Tuning a minibinder against a DUF4160 protein

The target was a DUF4160 domain-containing protein from Rhodospirillaceae. Its binding site combined a largely hydrophobic strand near the amino terminus, the adjoining loops, and a helical surface bearing both polar and nonpolar side chains.

Target sequence: MPTLLVFNGFKLRLYFGDHGVPHVHLISADCAAVIAIETGEVITGDAPAAALETAHAYVAANRDALLTLWRK

Starting minibinder, 89 residues: QHFFASSRERRIFLAGNAEFLRAYFRALDESGGDTRKAARAAFRAMSRVMSEDKSESFRRLAVENARVNAELFGDEEGYEEFAREYLSQ

Co-folded model of the target and the binder:
């Protein structure tokens, strides 16, 4: 279960062998959100706006690398 | 909700983590699949970008994410070099 990024009690994770559109998980003790890699949009769940903004910026900066990791 | 001390620190954090992945895959391609060389190049690139912020709280965050990268890409020596270079003087 690879973790990509950690900040302020949040983790951004990519699960190998998962189904559907390429996505990452933004997770904390209190929330979970699924974010589409190609768009940066929340597919399901919720998280504080500041955490979503950070995750969105990370995904946008690393889209190609994240898609490479997703396919492996 | 303020996860970073400033917008500058947020920018450096994101840039450093982005530079790790960019340098990793570039070096992996250039070396014909040598994951150890790729990880070493990635840690050095991350260290260079993150060195723009020397505050103690930011350094702890940077080291935490370097450990995450070591676990994901399997290079403990690369992490040790990052920690030595980034945290020293």
């Amino acid at each position: 279960m690879p973790t990509l990024l950690v900040f302020n009690g949040f983790k951004l994770r990519l699960y190998f062998g998962d189904h559907g559109v390429p996505h990452v998980h933004l997770i904390s003790a209190d929330c979970a959100a699924v974010i589409a890699i190609e768009t940066g949009e929340v597919i399901t769940g919720d998280a504080p706006a500041a955490a979503l903004e950070t995750a969105h910026a990370y995904v946008a900066a690393n889209r190609d690398a994240l898609l490479t990791l997703w396919r492996k | 909700q303020h996860f970073f001390a400033s917008s500058r620190e947020r920018r450096i954090f994101l840039a450093g983590n982005a530079e790790f992945l960019r340098a990793y895959f570039r070096a992996l391609d250039e070396s014909g699949g040598d994951t150890r060389k790729a990880a070493r190049a990635a840690f050095r690139a991350m260290s260079r970008v993150m060195s723009e912020d020397k505050s103690e709280s930011f350094r702890r965050l940077a080291v935490e994410n370097a450990r995450v990268n070591a676990e994901l890409f399997g290079d403990e020596e690369g992490y040790e070099e990052f920690a030595r270079e980034y945290l020293s003087q």

All structures and effects on binding described here were computed, and none was measured.

Binder helix 1 lay along the target's helical surface from Glu53 to Leu69 and also reached Leu5 and Phe7 in the strand. Helix 3 covered the target from Pro2 to Val6, while the binder's amino-terminal loop rested near target Asn8 and Ala50. Each new design was made from the best design so far and compared with it.

The first design carried V49I in helix 2, where Val49 had no persistent contact with the target. Predicted affinity increased, and the change was kept. Ile49 did not engage the target either, and binder Phe4 lost its packing against target Thr54. The contacts did not explain the gain, although the extra methyl group may have improved packing within the binder.

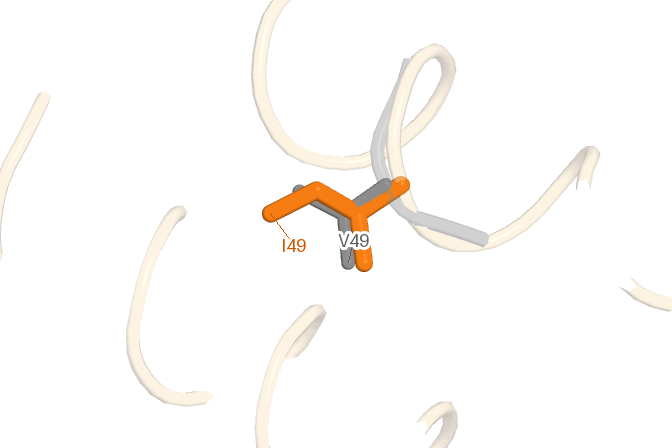
V49I, with the old side chain gray and the new one orange; target residues, blue in the close-ups, are too distant to appear here. Here and below, any dashes link polar atoms that lie close in one sampled model; the description keeps to bonds found in a majority of the models.

The change L21V altered helix 1, where Leu21 rested against target Asn62 and Ala65. This design was a much poorer predicted binder and could not be placed reliably on the target. Valine is shorter than leucine and less favorable in a helix, so both reach and helix stability may have suffered.

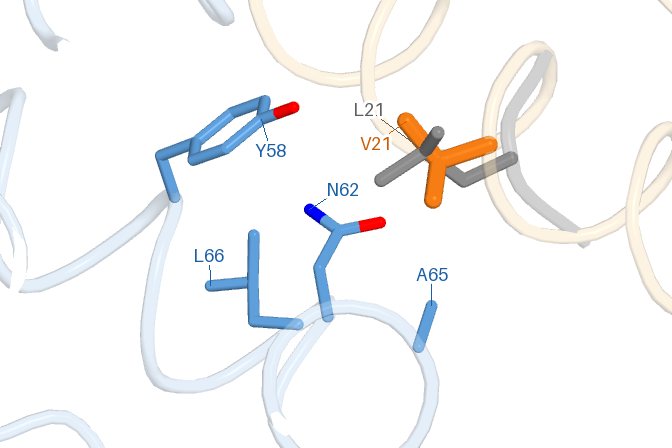
L21V beside target Tyr58, Asn62, Ala65 and Leu66.

Next, L21K replaced the same leucine next to target Asn62 and Ala65. The calculation strongly disfavored it, and no dependable binding arrangement emerged. Lysine has ample length, but its charge was probably costly to bury between the two proteins.

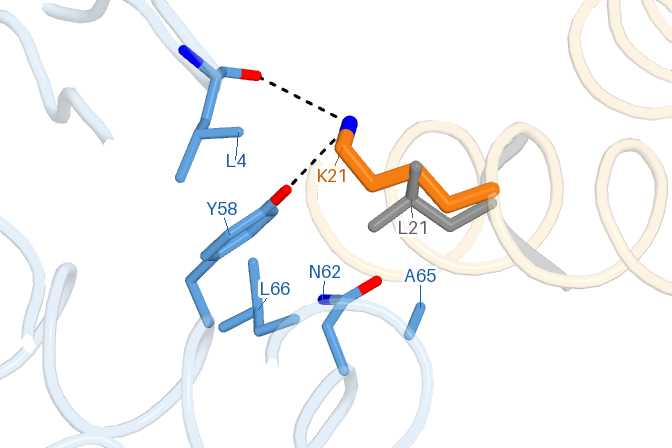
L21K with target Leu4, Tyr58, Asn62, Ala65 and Leu66.

In helix 3, V68I changed a valine that lay against target Thr3, Leu4 and Val6. Predicted affinity decreased sharply. Ile68 still met Thr3 and Val6 but no longer packed against Leu4, suggesting a fit too close to accept another methyl group without shifting.

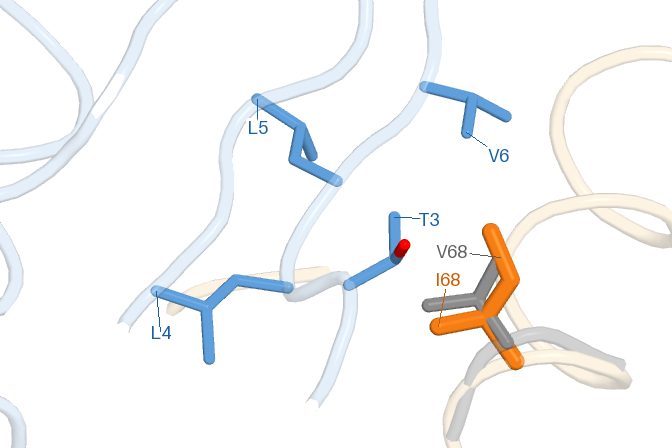
V68I against target Thr3, Leu4, Leu5 and Val6.

The design R10A+L21Y replaced Arg10, which hydrogen-bonded to the backbone of target Glu53, and Leu21, which touched target Asn62 and Ala65. It was expected to be a weaker binder. Tyr21 kept the leucine's partners and added packing and a hydrogen bond with target Tyr58, but Ala10 made no lasting contact. Binder Phe3, Phe13 and Asn17 also lost interactions with target Asn8, Phe7 and Leu5, respectively. These losses may have outweighed the new contacts, though the two changes could not be judged separately.

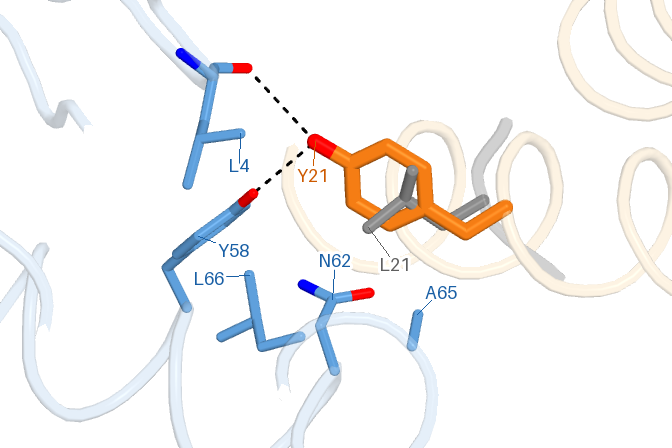
L21Y among target Leu4, Tyr58, Asn62, Ala65 and Leu66.

With L21A, the leucine facing target Asn62 and Ala65 became alanine. This was predicted to be highly deleterious, and the binder's placement became uncertain. Since alanine suits a helix well, the likely cause was the loss of nonpolar bulk at the interface.

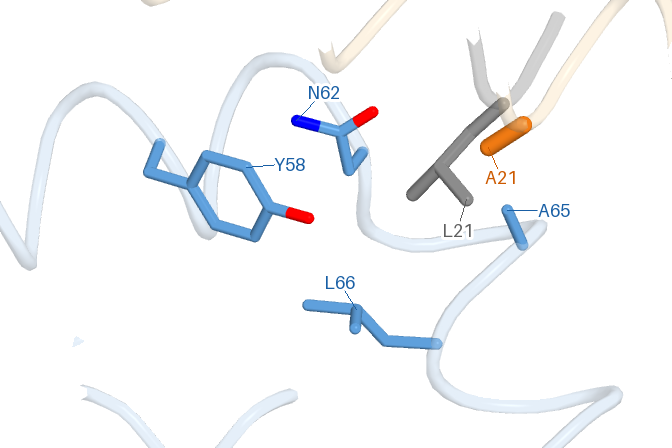
L21A facing target Tyr58, Asn62, Ala65 and Leu66.

The pair N69V+F73L lay in helix 3, where binder Asn69 grazed target Leu4 and binder Phe73 leaned on target Leu69. The result was a far poorer predicted binder with no well-defined complex. Leucine may not have replaced the ring's packing, or valine may have disturbed the helix; neither change was tried alone.

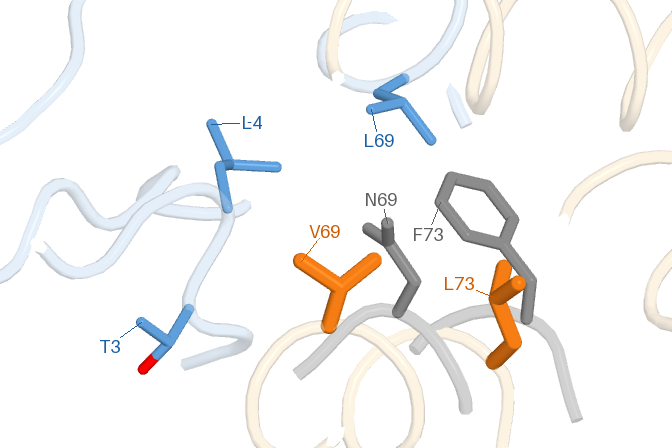
N69V+F73L near target Thr3, Leu4 and Leu69.

In helix 1, L14M replaced a leucine in contact with target Tyr58. Predicted affinity decreased. Met14 reached target Ala57 as well as Tyr58, but binder Asn17 lost its own contact with that tyrosine. The more flexible methionine may have gained its reach at the expense of neighboring packing.

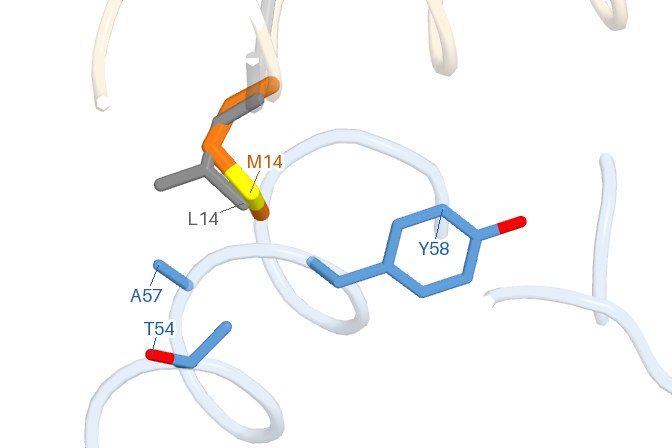
L14M beside target Thr54, Ala57 and Tyr58.

The next design was E19K+M46F+N65Q+A83I. Of the original residues, only Asn65 in helix 3 consistently met the target, packing against Val6 and hydrogen-bonding to its backbone. The combination was strongly disfavored by the calculation. Gln65 bonded to the backbones of target Leu4 and Val6 and packed against Leu5, while the other new residues stayed out of contact. Binder Arg10 gained a hydrogen bond to target Thr54, and binder Phe3 lost target Phe7. These contacts did not account for so large a decline; the bulkier Phe46 or Ile83 might have strained the binder's fold.

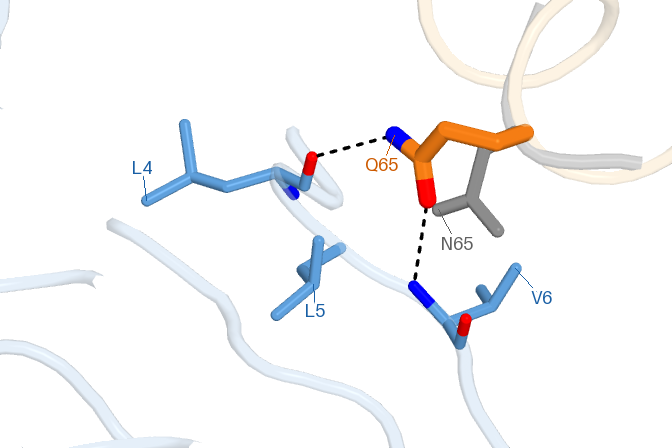
N65Q alongside target Leu4, Leu5 and Val6.

The design F3Q+F4Q+L21F+E64I spanned several parts of the interface. In the binder's loop, Phe3 contacted target Phe7, Asn8, Phe10, Ala50 and Ala51, with a backbone hydrogen bond to Asn8, and Phe4 brushed target Asn8 and Thr54. Binder Leu21 met target Asn62 and Ala65, and binder Glu64 met target Val6. The design was expected to be a much weaker binder. It had no reliable position on the target, so the loss could not be traced to any one change.

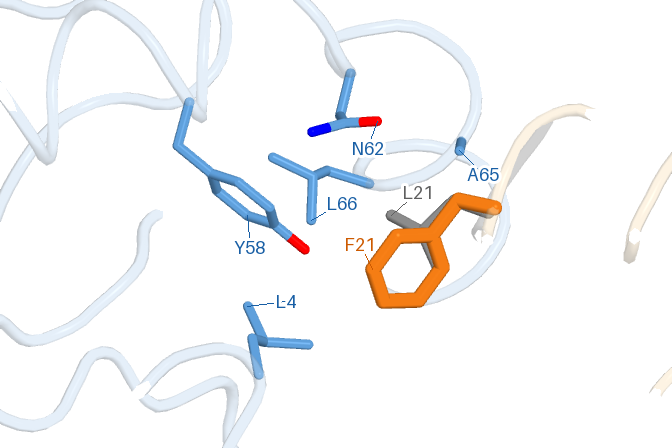
L21F, with the variant laid onto the earlier design's pose, near target Leu4, Tyr58, Asn62, Ala65 and Leu66.

The changes N17M+A18N involved neighbors in helix 1. Asn17 lay against target Leu5 and Tyr58, whereas Ala18 only skimmed target Ala61 and Asn62. This design was a better predicted binder and became the best design so far. Met17 retained both partners, and Asn18 hydrogen-bonded to Asn62. Binder Arg10 gained a hydrogen bond to target Thr54, and binder Leu21 and Asn65 gained packing against target Tyr58 and Leu5, respectively. A nonpolar residue beside Leu5 and an amide facing Asn62 plausibly suited the surface, though either could have supplied the benefit.

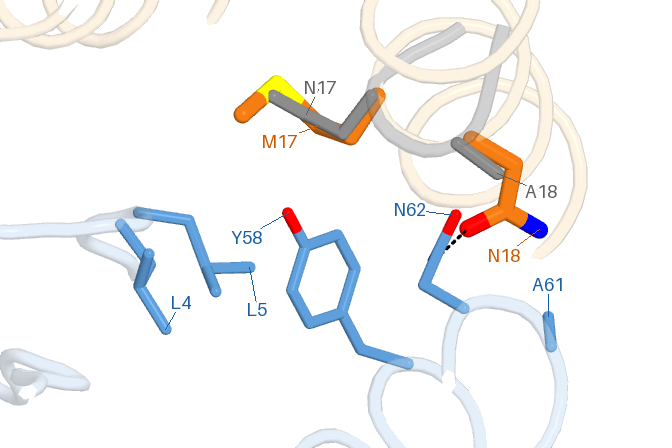
N17M+A18N with target Leu4, Leu5, Tyr58, Ala61 and Asn62.

In helix 4, Y86F removed the hydroxyl group from a tyrosine that had no regular partner on the target. The change was predicted to be beneficial and was carried forward. Phe86 also stayed clear of the target, so the contacts offered no explanation, and any effect was presumably exerted through the binder's own structure.

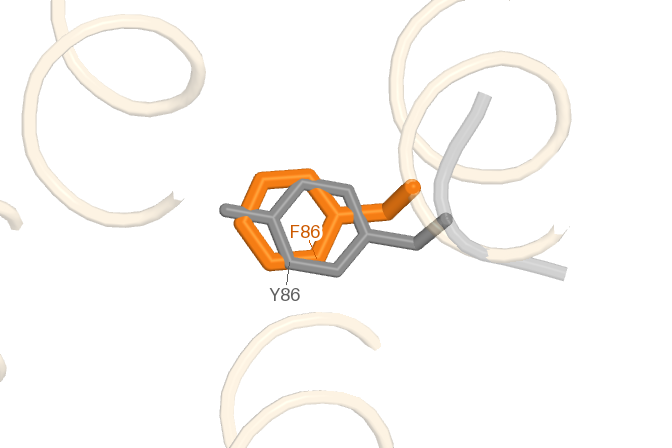
Y86F, with no target residue near enough to be drawn.

Then came F3A+M17A+E52G+E56R. Binder Phe3 now packed against target Asn8, Phe10, Ala50 and Ala51, and Met17 against target Leu5 and Tyr58; Glu52 in helix 2 and Glu56 in helix 3 lay outside the interface. The calculation favored this design, and all four changes were kept. Ala3 only grazed Asn8, Ala17 retained just Tyr58, and binder His2 lost a backbone hydrogen bond to Asn8. Gly52 and Arg56 found no target partner. The reduced contacts did not explain the improvement, which might have reflected altered charge or conformation, but large side chains at binder positions 3 and 17 appeared dispensable in this combination.

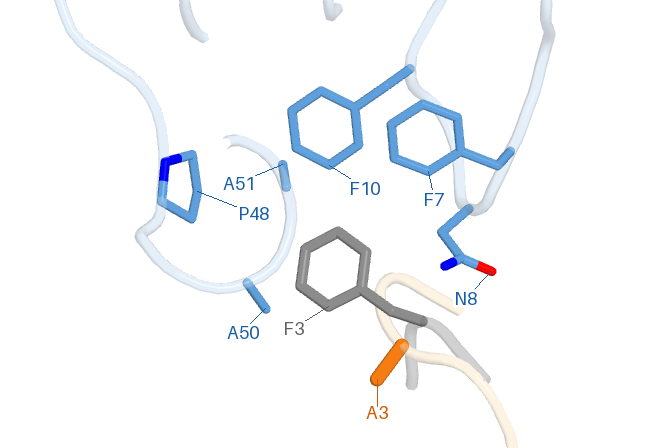
F3A near target Phe7, Asn8, Phe10, Pro48, Ala50 and Ala51.

The design Q1D+A3G+N18A+E64F followed. Binder Gln1 lightly touched target Asn8 and Gly9, Ala3 brushed Asn8, Asn18 hydrogen-bonded to target Asn62, and Glu64 rested on target Val6. Predicted affinity decreased. Asp1 lost contact, Gly3 and Phe64 kept their predecessors' partners, and Ala18 made only glancing contacts with target Tyr58, Ala61 and Asn62. Binder His2 gained interactions with target Asn8, Ala50 and Glu53, while binder Phe4 left target Phe7. Loss of the Asn18 hydrogen bond was one plausible cause, but it was not isolated.

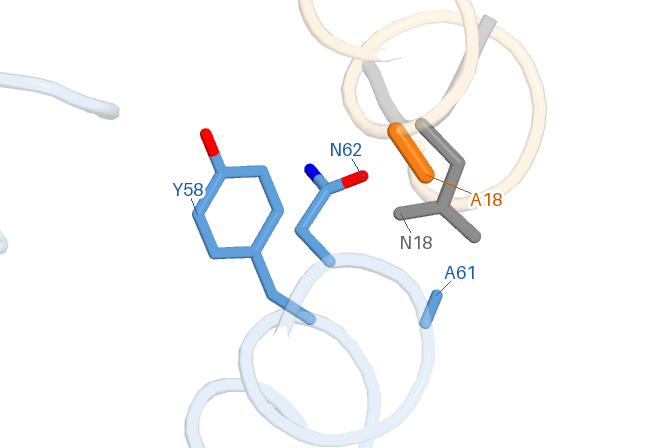
N18A opposite target Tyr58, Ala61 and Asn62.

The change V68D returned to the binder valine that covered target Thr3, Leu4 and Val6. It was predicted to be severely deleterious, and no trustworthy complex was obtained. Aspartate would put a charge against a mostly nonpolar patch. Together with V68I, this suggested that both shape and hydrophobicity mattered here.

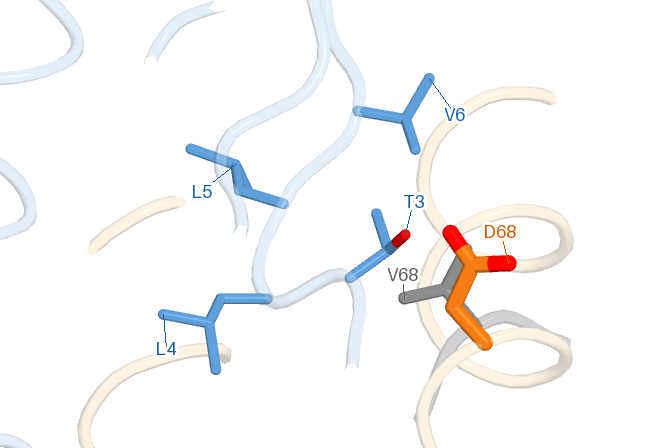
V68D beside target Thr3, Leu4, Leu5 and Val6.

Next, L21F was made alone, at a point when Leu21 contacted target Tyr58, Asn62 and Ala65. The design was expected to be a far weaker binder. Phe21 kept those partners and extended to target Leu66 and Leu69, but binder Phe25 and Phe73 both lost their packing against Leu69. The ring probably crowded out its neighbors, adding contacts of its own while degrading the overall fit.

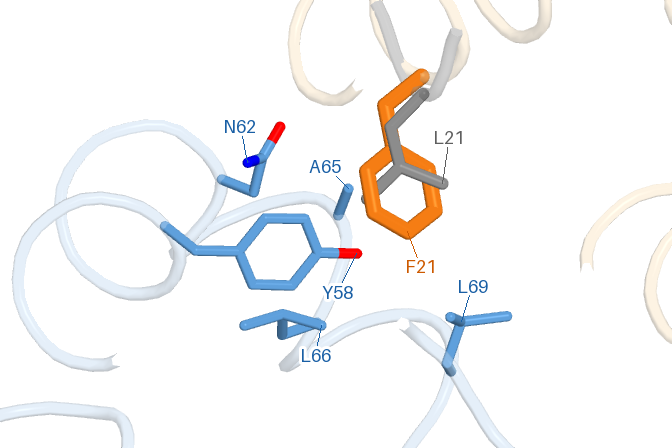
L21F among target Tyr58, Asn62, Ala65, Leu66 and Leu69.

In helix 1, F13H replaced a phenylalanine that lay against target Leu5 and Phe7. Predicted affinity decreased greatly. His13 held no stable contact, and binder Leu21 and Asn65 lost packing against target Tyr58 and Val6, respectively, although binder Leu61 now reached Val6. The smaller, more polar ring was probably a poor match for the hydrophobic strand.

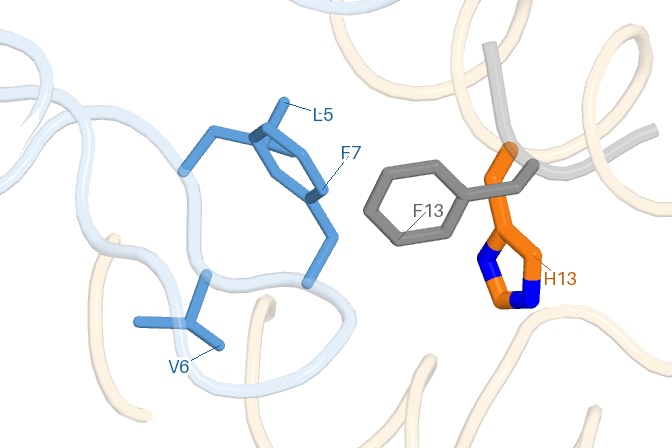
F13H facing target Leu5, Val6 and Phe7.

The change R10N replaced a helix 1 arginine that packed against target Glu53, formed a salt bridge with it, and hydrogen-bonded to its backbone and to target Thr54. The calculation heavily disfavored this design. Asn10 made no sustained contact, and binder Phe13 and Ala17 lost target Phe7 and Tyr58, respectively, while binder Leu61 picked up Phe7. Asparagine can form hydrogen bonds, but it presumably lacked the length and charge to anchor this end of the helix.

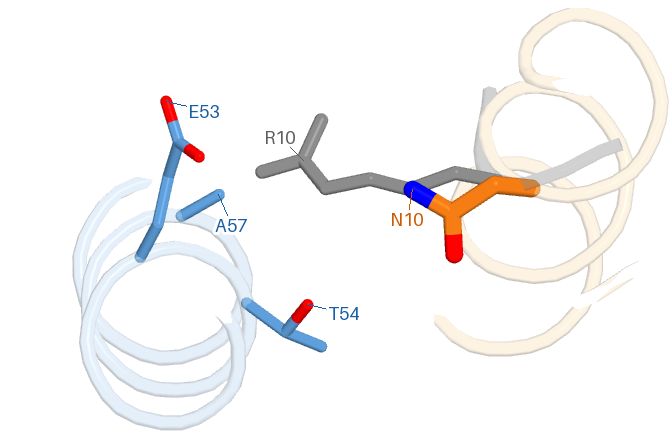
R10N near target Glu53, Thr54 and Ala57.

The best design overall was therefore the one produced by F3A+M17A+E52G+E56R. Relative to the start it carried F3A+N17A+A18N+V49I+E52G+E56R+Y86F, and it was a far better predicted binder, with a confidently modelled interface.

Final sequence: QHAFASSRERRIFLAGANEFLRAYFRALDESGGDTRKAARAAFRAMSRIMSGDKSRSFRRLAVENARVNAELFGDEEGYEEFAREFLSQ

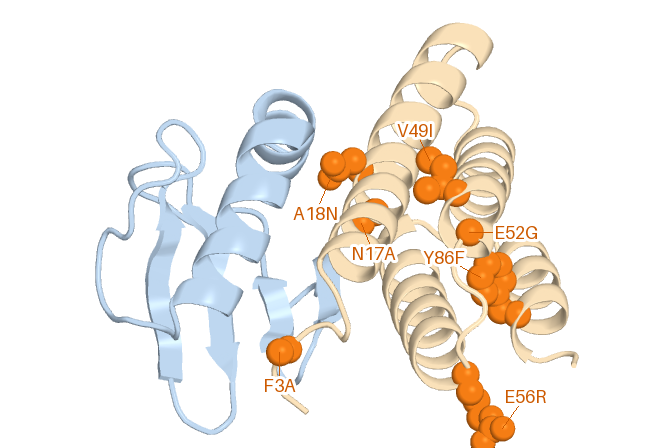
The final complex, with the target pale blue, the binder pale orange and the side chains that differ from the start as orange spheres.

Against this target, the predictions favored closely fitted hydrophobic contacts supported by a few polar anchors. On binder helix 1, they favored a long, positive Arg10 for target Glu53 and Thr54, a nonpolar aromatic Phe13 for target Leu5 and Phe7, and leucines at positions 14 and 21 around target Tyr58. On helix 3, they favored compact Val68 against the target's strand. The best design also used the amides of binder Asn18 and Asn65 to bond to target Asn62 and the Val6 backbone, and the rings of binder Phe25 and Phe73 to cover target Leu69, although none of these was tested alone.

The predictions argued against shrinking, enlarging or charging binder Leu21, enlarging or charging Val68, making Phe13 polar, shortening Arg10, or exchanging Leu14 for methionine. Additional contacts did not by themselves raise predicted affinity. The favored designs left these central residues intact and varied the positions beside them or away from the interface.